A minibinder for a Rab-GAP TBC domain

The target, from a eumetazoan Rab-GAP TBC domain-containing protein: MIRNIEADSFWCMSKLLDGIQDNYTFAQPGIQNKVKALEELVSRIDEDIHGHFKKYEVEYLQFAFRWMNNLLMRELPLRCTIRLWDTYQVEPTEGFSHFHLYVCAAFLIEWRKEILSMVDFQGLLMLLQNLPTIHWGNEEVGLLLAEAYRLKYMFADAPNHYKR

The starting binder, 63 residues long: MFTEEDKREAYYIYKKYFRKKAKIEGLGDISEEEIERLAAFFANYAYKNGNKDWKIFFPDFEQ

Folding the sequences together gives this model.
């Protein structure tokens, strides 16, 4: 019974995935590497947030693995997730994974005041795992994306000068 | 290793997740086609990352 359903759906899924496969033609780093990249980026963008995490011994992996692994779909209302996904489909050269790094940094900075107000490990980690987005809509996700673009413009390295 | 069978399983779980979320949030205007495209996108992303732990972060696997 399950085998027959899976065979038909596998064929349909394979067809759907062929349509988006070109956006994934390069090897992607593991999720842990993406979380490390987020940590490095935040340390440059907002040293107060980064220093606060160090002070209270919160590791980026403890909250951001899910952000990277599921592209914030567990953190945002579905309408916001769709808006994010629509934006990601138009990234032409480096794919959306690089841009998502800046989206996550902007997401942290959105909650800067709340983050800095938490002065113990448990409170800080609980906040980071339960950021209050239930009422977010198009305006909030639009501002998030705008900030992510601004951060990318300001902080993206010049790889031609440093990585060749 | 994340296999083609794992990708198929991910697709069904993501589709179930997005259908449930759409109902809970009262989003009656999101079509089944949109849900299927979202699910395929996320399943392919999990496949390309080779991440066998993708299930850990769904409600069905957190219990």
């Amino acid at each position: 019974m399950i085998r027959n359903i899976e065979a038909d759906s596998f064929w349909c899924m394979s067809k759907l995935l062929d349509g988006i496969q070109d956006n994934y033609t390069f090897a992607q780093p593991g999720i842990q590497n993406k979380v490390k990249a987020l940590e490095e980026l935040v340390s440059r963008i907002d040293e107060d947030i980064h220093g606060h995490f160090k002070k209270y011994e919160v590791e980026y992996l403890q909250f951001a693995f899910r952000w990277m692994n599921n592209l914030l779909m567990r953190e945002l209302p579905l309408r916001c997730t769709i808006r994010l996904w629509d934006t990601y489909q138009v990234e032409p050269t480096e794919g959306f994974s690089h841009f998502h790094l800046y989206v996550c940094a902007a997401f942290l900075i959105e909650w800067r005041k709340e983050i800095l107000s938490m002065v113990d490990f448990q409170g800080l980690l609980m906040l980071l795992q339960n950021l209050p987005t239930i009422h977010w809509g198009n305006e909030e996700v639009g501002l998030l994306l705008a900030e992510a673009y601004r951060l990318k413009y300001m902080f993206a390295d010049a790889p031609n000068h440093y990585k060749r | 290793m994340f296999t083609e069978e794992d990708k198929r399983e991910a697709y069904y779980i993501y589709k179930k997740y997005f259908r449930k979320k759409a109902k809970i949030e009262g989003l009656g205007d999101i079509s089944e086609e949109e849900i299927e495209r979202l699910a395929a996108f996320f399943a392919n992303y999990a496949y390309k990352n080779g991440n066998k732990d993708w299930k850990i972060f769904f409600p069905d696997f957190e219990q």

The site is largely helical. It offers nonpolar surface at target L71, M73, L78, I82, W85 and F96, alongside polar Q28, N69 and N70 and charged R74, R79 and D86. The binder meets it with two long helices, a short third helix and their loops. Every structure and binding outcome here is a computed prediction, with nothing measured. Each candidate is made from, and compared with, the best design so far, called the template.

1. Does E25Q reduce binding to the target? No, predicted binding holds. In helix 1 of the binder, E25 lies against target P77 and L78 and hydrogen-bonds to the L78 backbone. Glutamine keeps that bond and the P77 contact, suggesting that the charge is dispensable. The template stays.

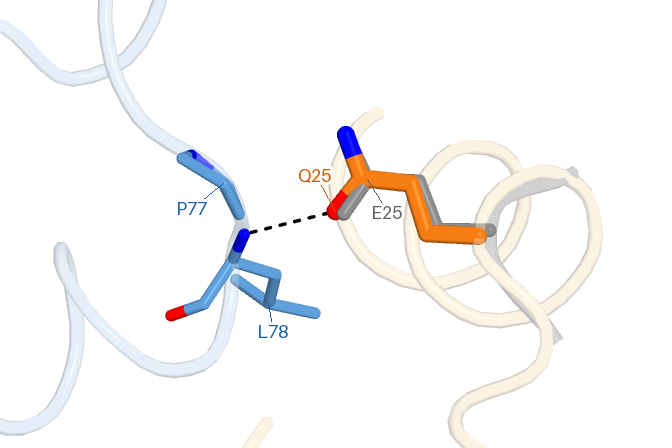
E25Q beside target P77 and L78, with the old side chain gray, the new one orange and target residues blue. Each close-up shows one of several predicted models, with close polar atoms joined by dashes; only those that persist from model to model count as bonds in the text.

2. Any binding penalty from D60E? None; the prediction is a bonus. In the binder's tail, D60 has no lasting contact, whereas E60 forms a salt bridge with target R74 as the binder repositions. The extra methylene probably brings the carboxylate within reach. D60E is carried forward.

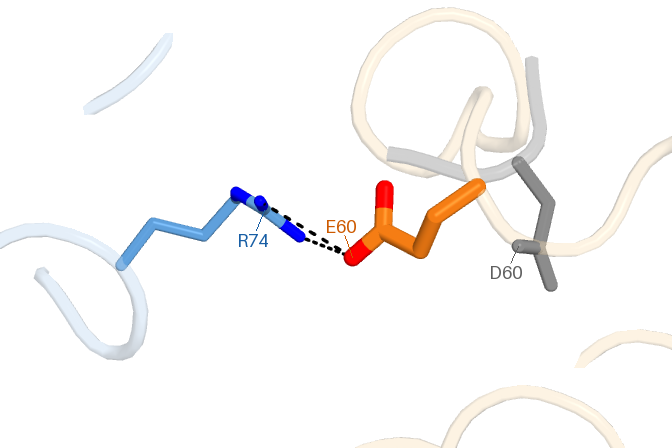
D60E and target R74, with the old binder overlaid on the new pose.

3. Does the Y17W, E25R, L27Q, D53G variant lose affinity? Yes, predicted affinity falls sharply, and the binder cannot be placed reliably. In the template, Y17 of helix 1 hydrogen-bonds to the target M73 backbone, E25 and loop residue L27 cover target L78, and D53 of helix 3 meets target Y24. With no trustworthy new contacts to compare, the cause is unresolved. The template is kept.

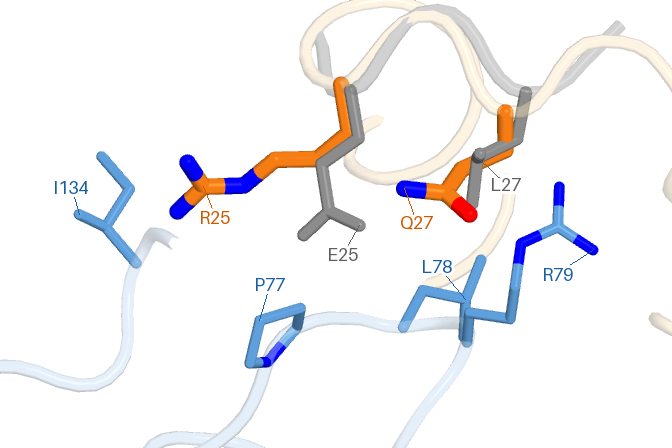
L27Q and E25R, laid onto the earlier pose near target P77, L78 and R79.

4. Do F18Y, E25A and E60P affect binding? They seem to: modelled binding weakens greatly. In helix 1, Y18 retains the contacts of F18 with target M73 and L78 and adds W85. But alanine cannot make the side-chain hydrogen bond of E25, and proline cannot pair with target R74. Those losses may explain the result, though the binder also moves. None of these mutations is adopted.

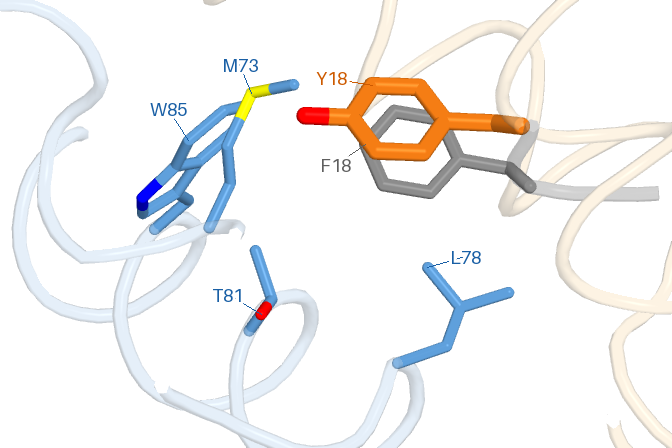
F18Y among target M73, L78, T81 and W85.

5. What would you expect from E34I with G50N? Expect stronger binding, probably. In helix 2, E34 makes no stable contact, while I34 grazes target I82 and W85, a patch that should suit a nonpolar side chain. Loop residue N50 only brushes target A27 and Q28, but its binder neighbor N51 gains a hydrogen bond to Q28. Either mutation could be responsible, and both enter the template.

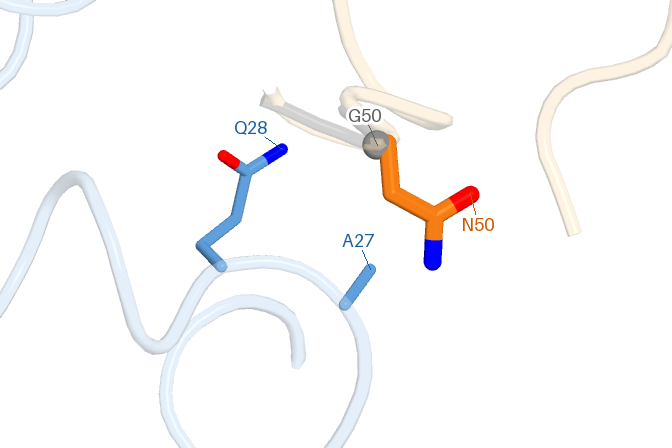
G50N next to target A27 and Q28.

6. How would you describe the impact of Y45F with F58Y? Strongly negative, the prediction says. Without its hydroxyl, binder position 45 in helix 2 loses its hydrogen bond to the target M68 backbone, and it also leaves F96. In the tail, F58 rests against target N70, M73 and R74, but Y58 merely skims R74. Both hydroxyl changes may hurt, and the binder settles differently. The template stands.

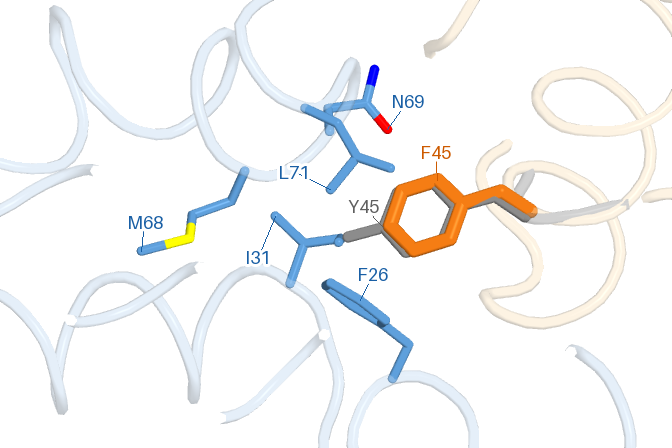
Y45F near target M68, N69 and L71, with the old binder overlaid on the new pose.

7. Do Y17F, K52R, F58L and E62R reduce binding? Yes, they are predicted to. F17 still touches target M73 and R74 but has no hydroxyl for the M73 backbone. L58 has only glancing contact with that same pair, perhaps because it lacks a broad ring. Neither new arginine, in helix 3 or the tail, engages the target. The template is unchanged.

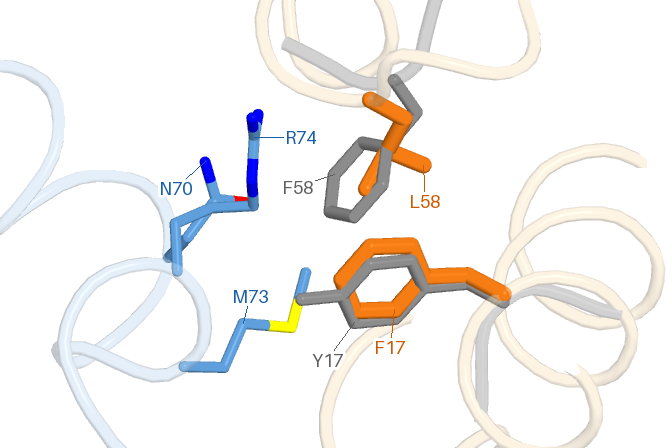
F58L and Y17F around target N70, M73 and R74.

8. Any binding penalty from E25K, I34T, F42Y and K48S? Yes, a predicted penalty. K25 gives up the contacts with target P77, L78 and R79; lysine cannot accept a backbone hydrogen bond, and R79 may repel it. In helix 2, Y42 trades target L71, M73 and T81 for N70, W85 and a bond to the N69 backbone, T34 touches I82, and position 48 stays clear. Binder Y17 also loses its bond to target M73. The losses apparently outweigh the gains, so the template remains.

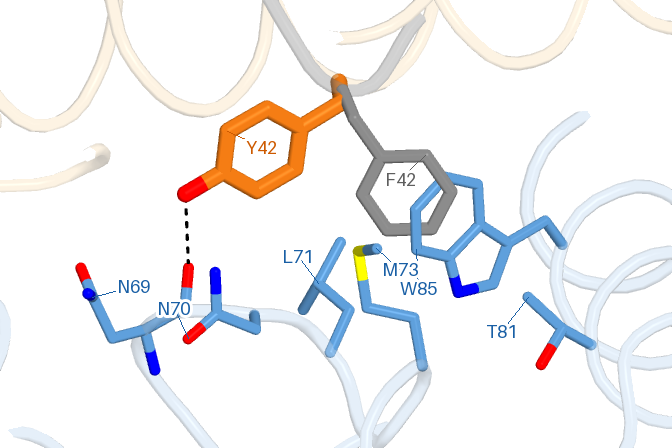
F42Y amid target N69, N70, L71, M73 and W85.

9. Does the M1G, F42Q, D53S, K55R variant lose affinity? No, it gains predicted affinity. Q42 hydrogen-bonds to target N70 and the N69 backbone while lying against M73 and W85. An amide, able both to donate and to accept, plausibly suits this partly polar spot. S53 bonds to target Q28 as binder N51 lets go of it, and positions 1 and 55 remain off the interface. Credit cannot be divided, and all four are carried forward.

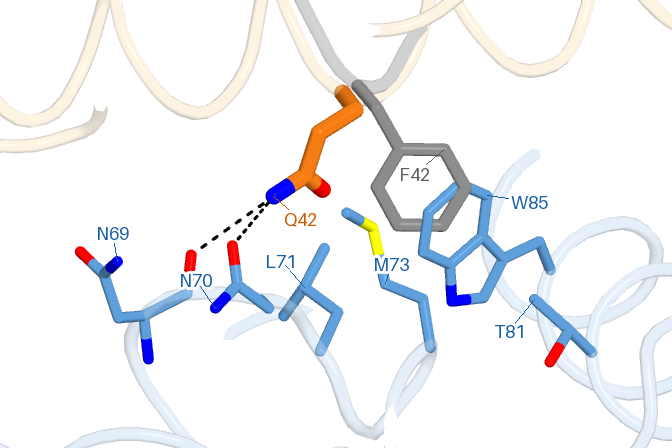
F42Q with target N69, N70, M73 and W85.

10. Do R37S, L38E and F58Q affect binding? They seem to: computed binding weakens. In helix 2, S37 forfeits the salt bridge between R37 and target D86. E38 still meets target I82 and W85, but puts a carboxylate on nonpolar surface and close to the like charge of D86. Q58 abandons target N70, M73 and R74. Any of these could cost affinity, and the template is retained.

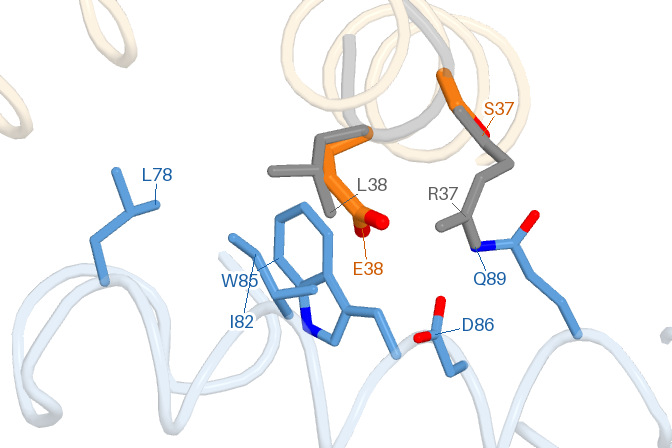
L38E and R37S facing target I82, W85, D86 and Q89.

11. What would you expect from I24E with E25Q? Expect roughly unchanged binding. Position 24 in helix 1 has no persistent contact as either residue, and Q25 again preserves the bond to the target L78 backbone. Hydrogen bonds around target N69 rearrange without evident net effect. The template stays.

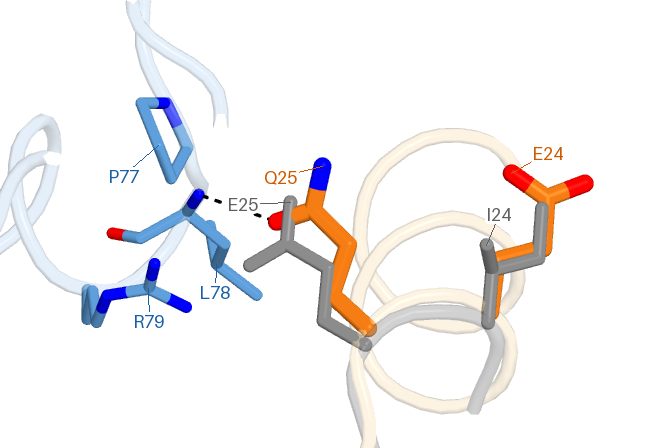
E25Q and I24E near target P77, L78 and R79.

12. How would you describe the impact of E25K, R37G, L38N and Q42L? Negative, according to the prediction. K25 leaves target P77 and L78, G37 cannot bridge to D86, and N38 keeps W85 but loses I82. L42 fills much the same space as glutamine without its hydrogen bonds. Glycine may also loosen helix 2. The damage could be shared, and the candidate is dropped.

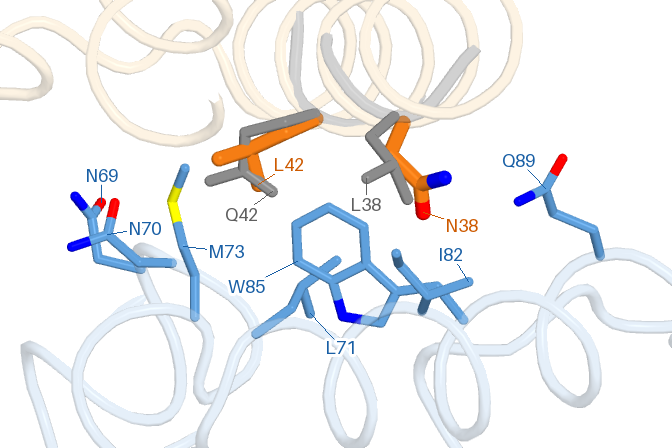
Q42L and L38N against target N69, N70, M73, I82 and W85.

13. Do I34L, Q42F, N50G and W54F reduce binding? No, modelled binding holds. L34 touches target W85 in place of I82, and F42 gives up the glutamine's hydrogen bonds for a fit against target L71, M73 and T81. Positions 50 and 54 have little or no contact either way. Glutamine at 42 thus seems replaceable, at least alongside these mutations. The template is kept.

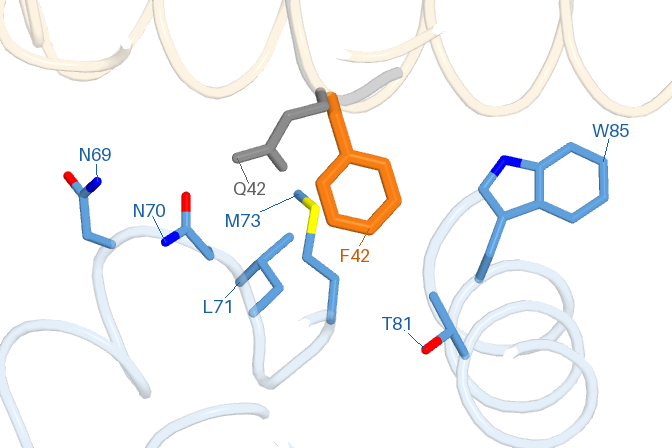
Q42F among target N69, N70, L71, M73 and T81.

14. Any binding penalty from E25S, K52R, P59K and E62P? Yes, a penalty is predicted. Serine appears too short to keep the bond to the target L78 backbone. R52 scarcely reaches target Q28, and positions 59 and 62 make no contact, although moving a proline could reshape the tail. The binder repositions, with its F57 leaving target F65 and R66. The template stands.

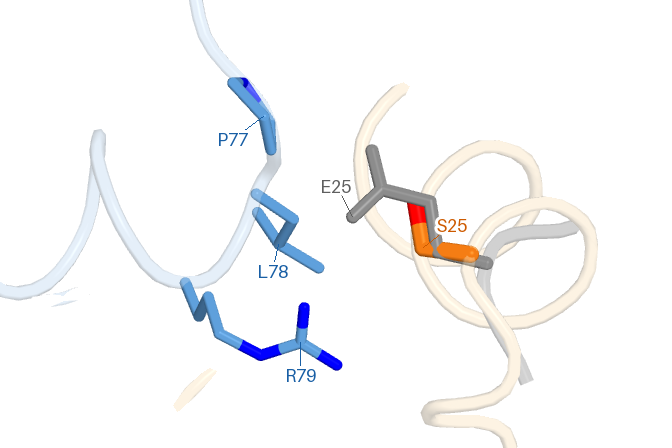
E25S beside target P77, L78 and R79.

15. Does the I56E variant lose affinity? No, predicted affinity is preserved. In helix 3, I56 is clear of the target, whereas E56 touches target Y24. As the binder adjusts, its S53 gains a bond to target N69 and its F57 loses contact with target F65, R66 and R74. These changes may offset each other, and the template is unchanged.

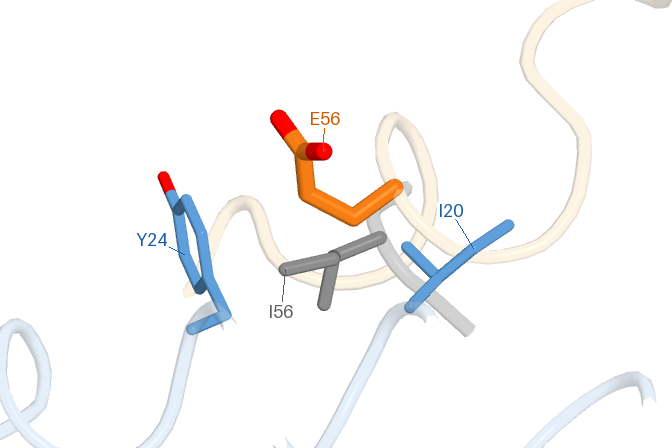
I56E near target I20 and Y24, with the old binder overlaid on the new pose.

16. Do R8Q, I56E and F57D affect binding? They seem to: predicted binding improves. In helix 3, F57 lies against target F65, R66 and N69, with a backbone bond to R74. D57 instead hydrogen-bonds to N69 and forms a salt bridge with R74, a natural match for a carboxylate. Positions 8 and 56 make no contact here, and I56E alone is neutral, so F57D is the likeliest cause, though it is not isolated. All three join the template.

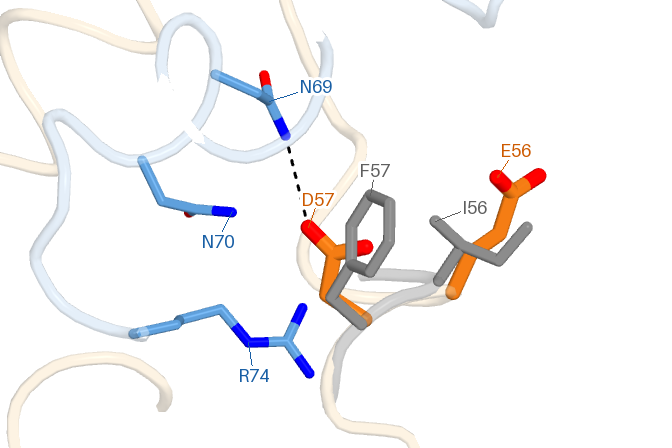
F57D and I56E with target N69, N70 and R74, the old binder overlaid on the new pose.

17. What would you expect from E25Q on this template? Expect about the same binding. Q25 keeps target P77 and the L78 backbone bond. Binder D29 loses its salt bridge to target R79, and binder I30 leaves target L78, at no clear cost. E25 stays.

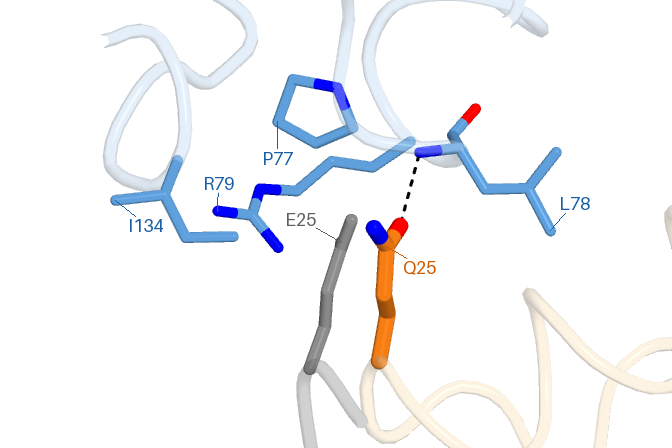
E25Q with target P77, L78 and R79.

18. How would you describe the impact of Y17I, A22E, A43G and F58Y? Severely negative in the prediction, which finds no dependable binding position. Isoleucine cannot make the bond from Y17 to the target M73 backbone, and F58Y alters another M73 partner. A22E puts charge near target L78, while A43G may destabilize helix 2. These remain possibilities only, and the template is retained.

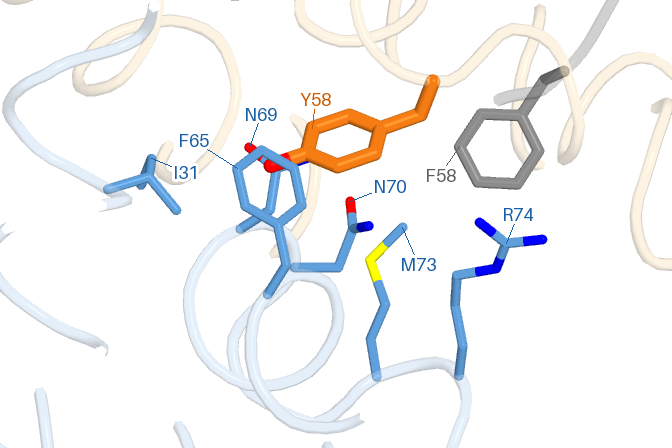
F58Y, laid onto the earlier pose near target N70, M73 and R74.

The best design overall is candidate 16, with a confidently modelled interface and far better predicted binding than the start: GFTEEDKQEAYYIYKKYFRKKAKIEGLGDISEEIIERLAAFQANYAYKNNNKSWREDFPEFEQ

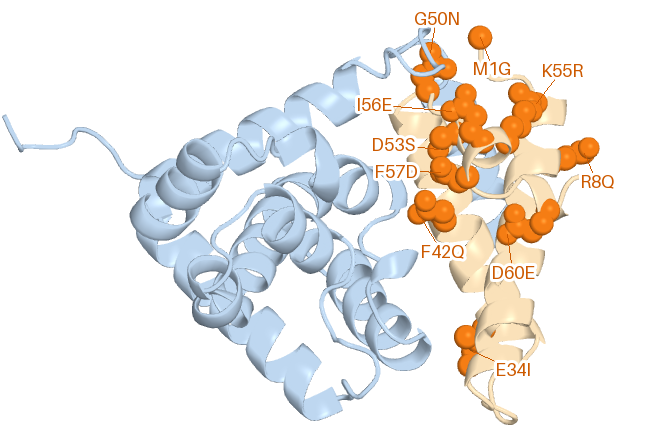
The final complex, with the target pale blue, the binder pale orange and side chains that differ from the start as orange spheres.

The predictions favor a nonpolar core edged with hydrogen bonds. Binder Y14, Y17, F18 and F58 gather around target M73, while binder I34, L38, F41 and Y45 cover the surface running from target I82 and W85 to L71 and F96. Target backbone supplies anchors: M73 for Y17, M73 and L76 for K21, M68 for Y45, and L78 for glutamate or glutamine at 25. Binder position 42 accommodates glutamine or phenylalanine.

At the rim, the models favor complementary charge, with binder R37 facing target D86 and an acid facing target R74. E60 first supplies that acid, but D57 holds the bridge in the final design. Small polar binder residues N51 and S53 serve target Q28 and N69.

The predictions argue against replacing Y17, Y45 or F58, against short or basic residues at 25, and against losing R37 while making 38 polar. These warnings all come from combined mutations, so each position's share remains uncertain.